# Tuning a minibinder against an Acetobacter oxidoreductase

A proline set in a helix marks this site on an NAD(P)-dependent oxidoreductase from Acetobacter sp., offering a nonpolar ring amid small, aromatic and acidic neighbors. All structures and binding effects described here were computed, not measured in a laboratory.

Target sequence: GRVGVMGLGSLGAYVAQKLADWGFVVSGWSRTPKKLEGIACHDGAEQFPAFVAENNILVCLLPETPLTRGLLTHDVFSALRRPSGLVNVARGPLVVEADLLRALEDGSLDGAVLDVFDHEPLPETSPLWQAPRTIITPHVASEASREARVAQVVATIAALERGENVALRYDPERGY

Starting binder, 64 residues: MLRVKRFRIPNGTRWAAFEEEDDDGEEYDMAFLRLRDGEDSDEAVRAKWEEYYERVVEAERAAQ

That proline, the target's Pro49, initially lay against the binder's Phe7, Ile9, Trp15 and Phe32, all on strands. The binder's helix reached further target residues, including Gly70, Asp99 and His119. Each variant carried one binder mutation and was compared with the parent sequence, the best design up to that point.

## 1. E60I

The predicted effect of E60I was strongly negative. Glu60, in the binder's helix, had only grazed the target's Arg69, and the variant could not be placed with confidence. Losing a negative charge near an arginine may have mattered, as may isoleucine's poorer fit to helices.

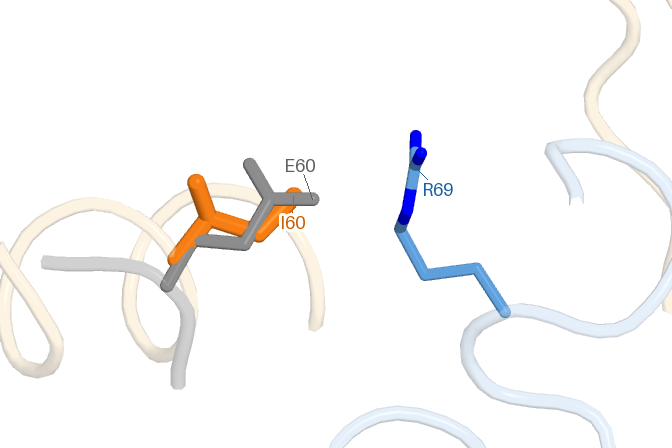
E60I near the target's Arg69, with the old side chain gray, the new one orange and target residues blue. These views use one predicted model apiece and draw its polar contacts as dashes; a bond that most other predictions lack is treated as absent in the text.

## 2. N11Y

N11Y was predicted to be very harmful. Asn11, in a binder loop, had brushed the target's Ala53, while the tyrosine variant yielded no reliable binding mode. So faint a contact does not explain the loss, though asparagine can adopt turn conformations that tyrosine disfavors.

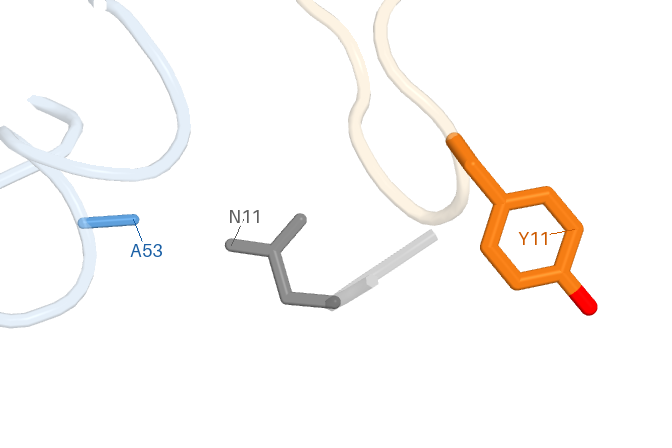
N11Y beside the target's Ala53, with the variant overlaid on the earlier design's pose.

## 3. Y52L

Y52L was computed to be unfavorable. From the binder's helix, Tyr52 had hydrogen-bonded to the backbone of the target's Gly70 and rested against Gly70 and Thr73. The variant's placement was uncertain, but leucine lacks both the ring and the hydroxyl suited to those contacts.

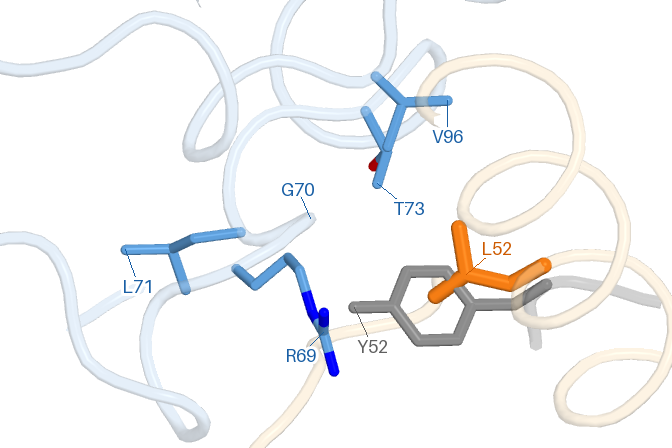
Y52L with the target's Arg69, Gly70, Leu71, Thr73 and Val96.

## 4. E27V

With E27V, the binder was predicted to bind more tightly. Glu27, in a loop, had hardly reached the target's Leu67, whereas valine settled against it. A nonpolar side chain probably suited that leucine better than a carboxylate did. The mutation entered the parent sequence.

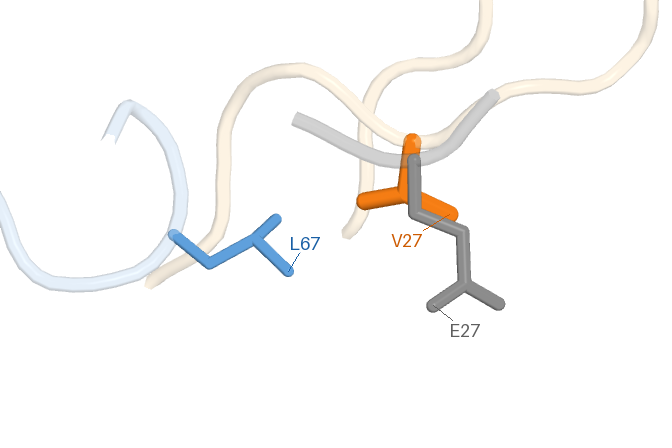
E27V next to the target's Leu67.

## 5. R36K

R36K was predicted to be harmless, but brought no gain and was not kept. The binder's loop residue Arg36 had formed a salt bridge with the target's Asp75, while lysine made no lasting contact. The bridge seemed dispensable, at least with the positive charge retained.

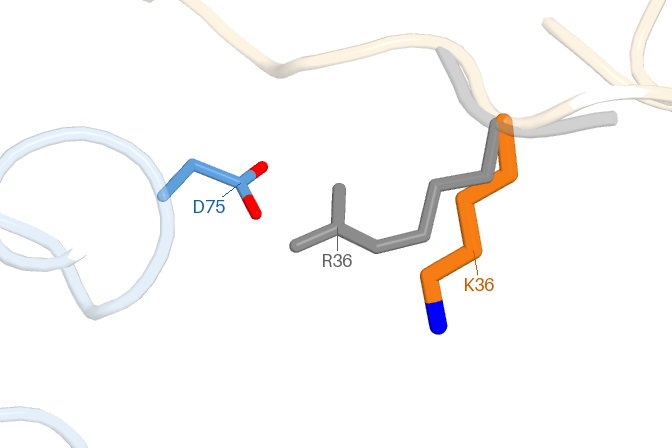
R36K near the target's Asp75.

## 6. I9V

I9V had a negative predicted effect. Both isoleucine and valine, on the binder's first strand, lay against the target's Pro49 and Ala50, so the contacts alone do not explain the result. Valine, one carbon smaller, may have covered this nonpolar surface less fully.

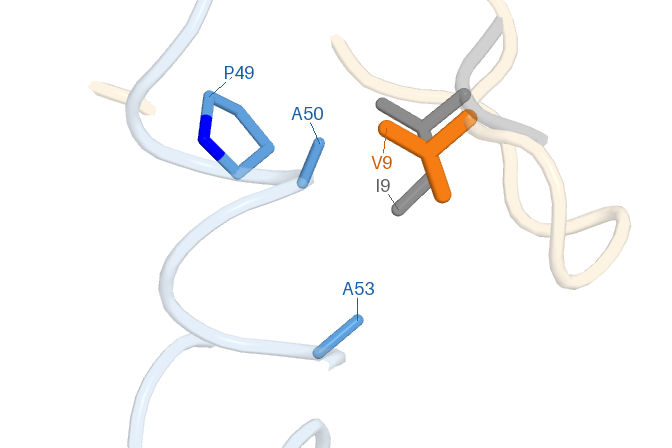
I9V with the target's Pro49, Ala50 and Ala53.

## 7. Y52L

Tried again in the parent sequence containing Val27, Y52L was predicted to be harmful. Here Tyr52 had hydrogen-bonded to the backbone of the target's Arg69 and Gly70. Leucine retained only the contact with Thr73, and the binder's Val27 lost the target's Leu67. The tyrosine plausibly helped hold the binder against this whole loop.

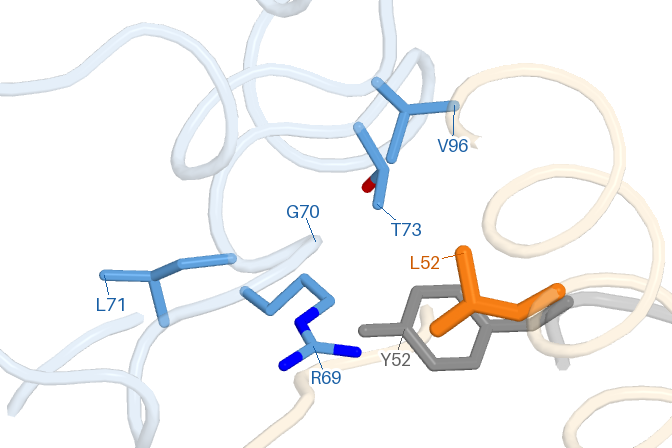
Y52L amid the target's Arg69, Gly70, Leu71, Thr73 and Val96.

## 8. K5A

The K5A variant was predicted to bind much more weakly. Lys5, on the binder's first strand, had lain along the target's Glu46 and formed a salt bridge with it. Alanine, short and uncharged, kept no stable contact, suggesting that lysine's reach or charge mattered.

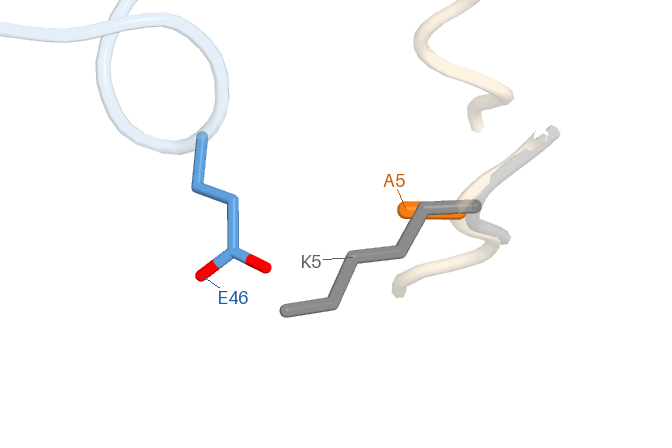
K5A opposite the target's Glu46.

## 9. K5P

K5P was computed to be highly unfavorable. It removed the lysine that paired with the target's Glu46, and no dependable pose emerged. Proline can also disrupt a strand, but the large loss with alanine suggested that losing lysine was damaging in itself.

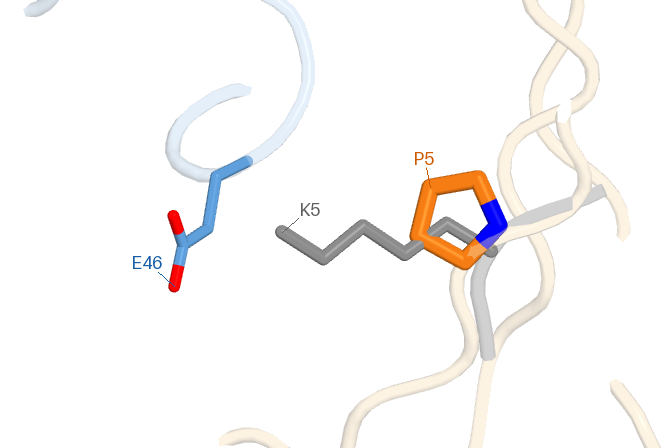
K5P near the target's Glu46.

## 10. E60M

For E60M, the predicted effect was negative. In this parent sequence, Glu60 had formed a salt bridge with the target's Arg69. Methionine still touched the arginine but could not pair with its charge, and the binder's Asp29 also lost its bridge to it. Together with E60I, this suggested a preference for an acid here.

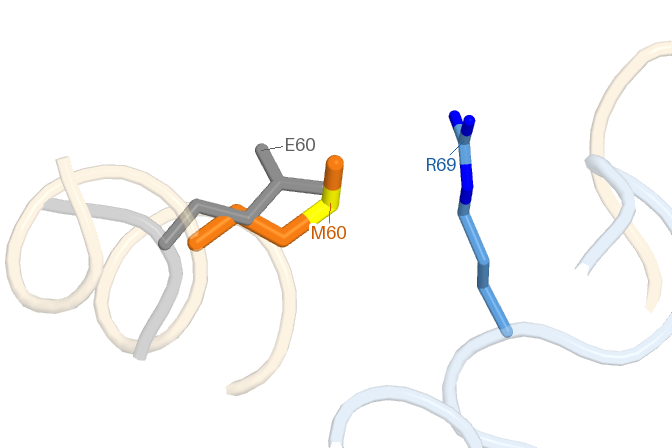
E60M beside the target's Arg69.

## 11. R34Y

R34Y was predicted to weaken binding. On the binder's third strand, tyrosine preserved arginine's packing and backbone hydrogen bond with the target's Asp75, but the binder's Tyr52 lost its bond to the target's Arg69 backbone. That shift, or the removal of positive charge near Asp75, might account for the decline.

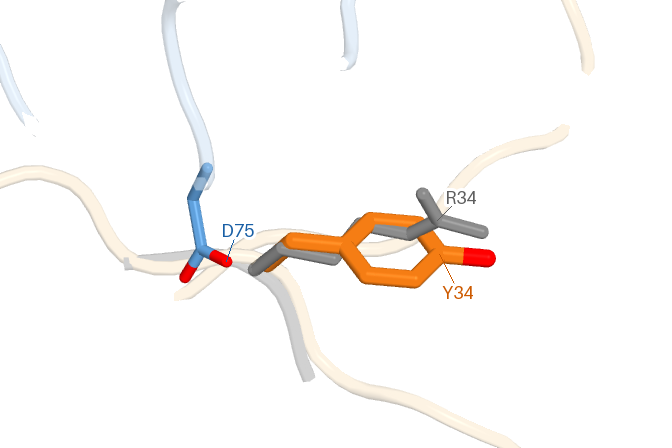
R34Y against the target's Asp75.

## 12. D29R

D29R was predicted to be helpful. Asp29, on the binder's third strand, had formed a salt bridge with the target's Arg69, whereas arginine merely skimmed Pro66 and Leu67. The binder also lost Tyr52's hydrogen bond and Glu60's salt bridge to Arg69, along with Ala63's contact with the target's Asp118. These losses leave the gain unexplained. The mutation was carried forward.

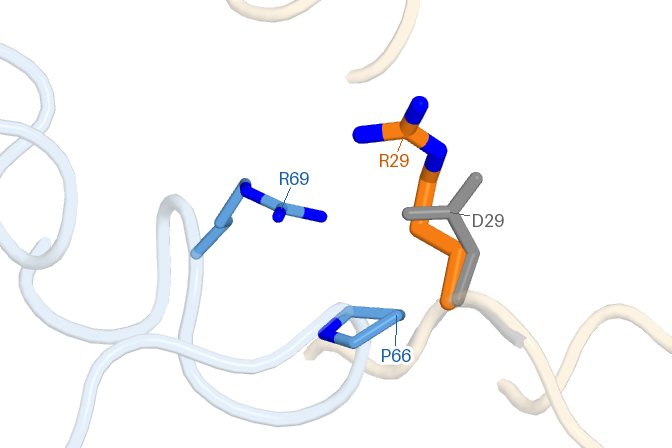
D29R with the target's Pro66 and Arg69.

## 13. A17N

A17N was computed to be favorable and joined the parent sequence. On the binder's second strand, asparagine had only marginal contact with the target's Ala45, as alanine had. Elsewhere, the binder's Ala63 regained the target's Asp118, hinting at a small change in seating, though the cause of the gain remained unclear.

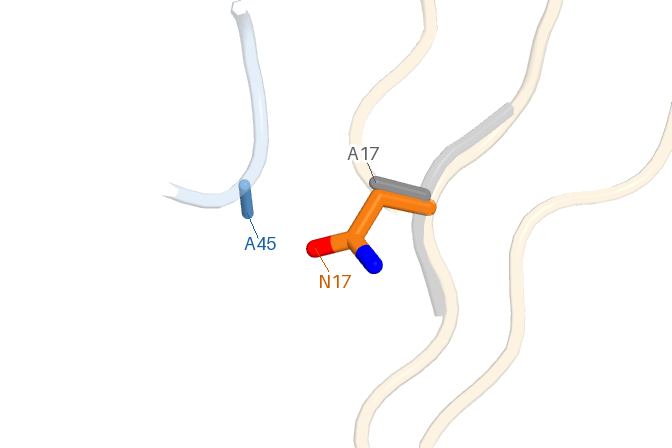
A17N near the target's Ala45.

## 14. F32G

The F32G variant was predicted to bind far more weakly. From the binder's third strand, Phe32 had nestled against the target's Ala45, Phe48, Pro49 and Leu71, while glycine only brushed Thr73. The binder's Phe7 also lost the target's Glu46. Lys5 recovered its salt bridge with Glu46, and Asn17 hydrogen-bonded to the Ala45 backbone, but these gains apparently could not offset a vacated hydrophobic patch and a more flexible strand.

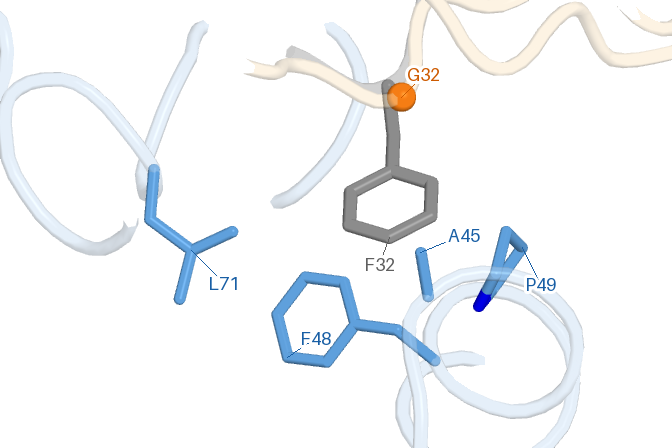
F32G facing the target's Ala45, Phe48, Pro49 and Leu71.

## 15. A62S

The predicted effect of A62S was neutral, and it was not adopted. Near the end of the binder's helix, Ala62 had scarcely met the target's His119, while serine made a backbone hydrogen bond to it. Such a peripheral bond may do little more than replace one with water.

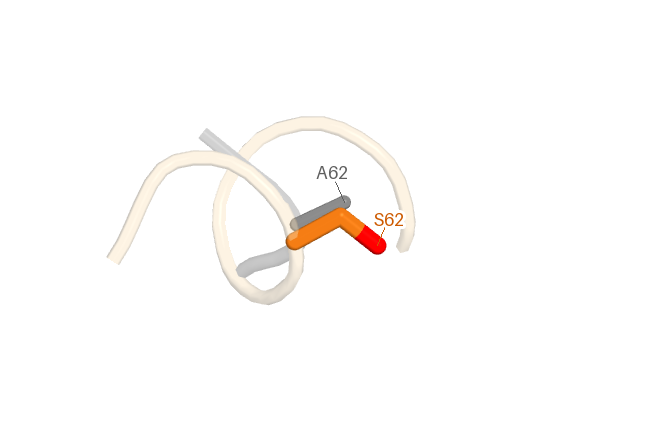
A62S, with no target residue close enough to be drawn.

## 16. R29F

R29F was computed to be unfavorable. Arg29 had lain at the fringe of the target's Pro66, whereas phenylalanine leaned on Arg69. The binder's Tyr28 gained a backbone hydrogen bond to Arg69, but Phe7 lost the target's Glu46. As with aspartate at this position, closer engagement of Arg69 did not bring a better prediction.

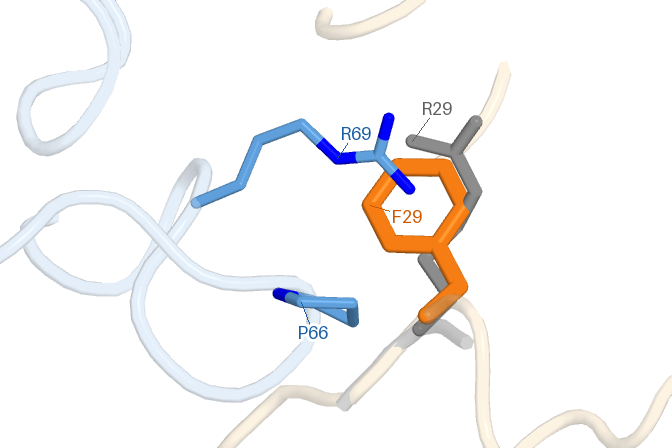
R29F with the target's Pro66 and Arg69.

## What this target wants from a binder

The best design combined A17N, E27V and D29R. It had a confidently modelled interface and was predicted to bind much more tightly than the starting binder.

Final sequence: MLRVKRFRIPNGTRWANFEEEDDDGEVYRMAFLRLRDGEDSDEAVRAKWEEYYERVVEAERAAQ

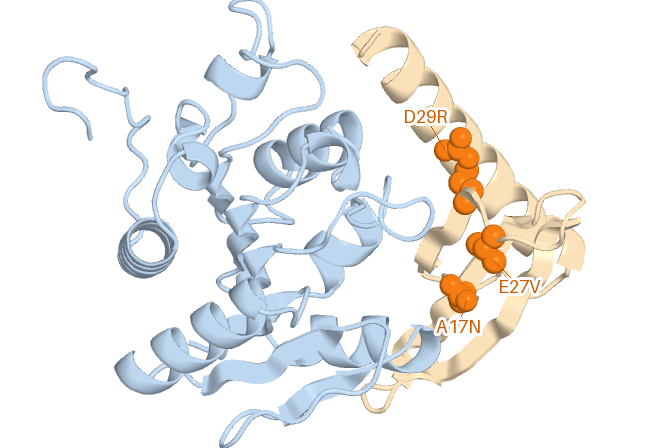
The final complex, with the target pale blue, the binder pale orange and side chains that differ from the start as orange spheres.

The predictions favored substantial nonpolar side chains around the target's Pro49: phenylalanine at binder position 32 and isoleucine at 9, alongside the untested Phe7 and Trp15. At the target's Leu67, they favored valine over glutamate at 27, next to the binder's Met30. Position 52 did best with tyrosine, able to hydrogen-bond to the target's Gly70 backbone.

Among charged binder residues, the predictions favored Lys5 and Glu60, although their salt bridges were absent from the final model, and Arg34 beside the target's Asp75. Position 36 accepted arginine or lysine. The binder's Arg55 and Ala63, contacting the target's Asp99 and Asp118–His119 respectively, went untested. Arg29 and Asn17 were preferred for reasons their contacts did not reveal.

The predictions argued against shrinking positions 9 and 32, removing the Tyr52 ring, placing tyrosine at 11, or swapping the charges at 5, 29, 34 and 60 for the uncharged residues tried. An added contact alone was no assurance of tighter predicted binding.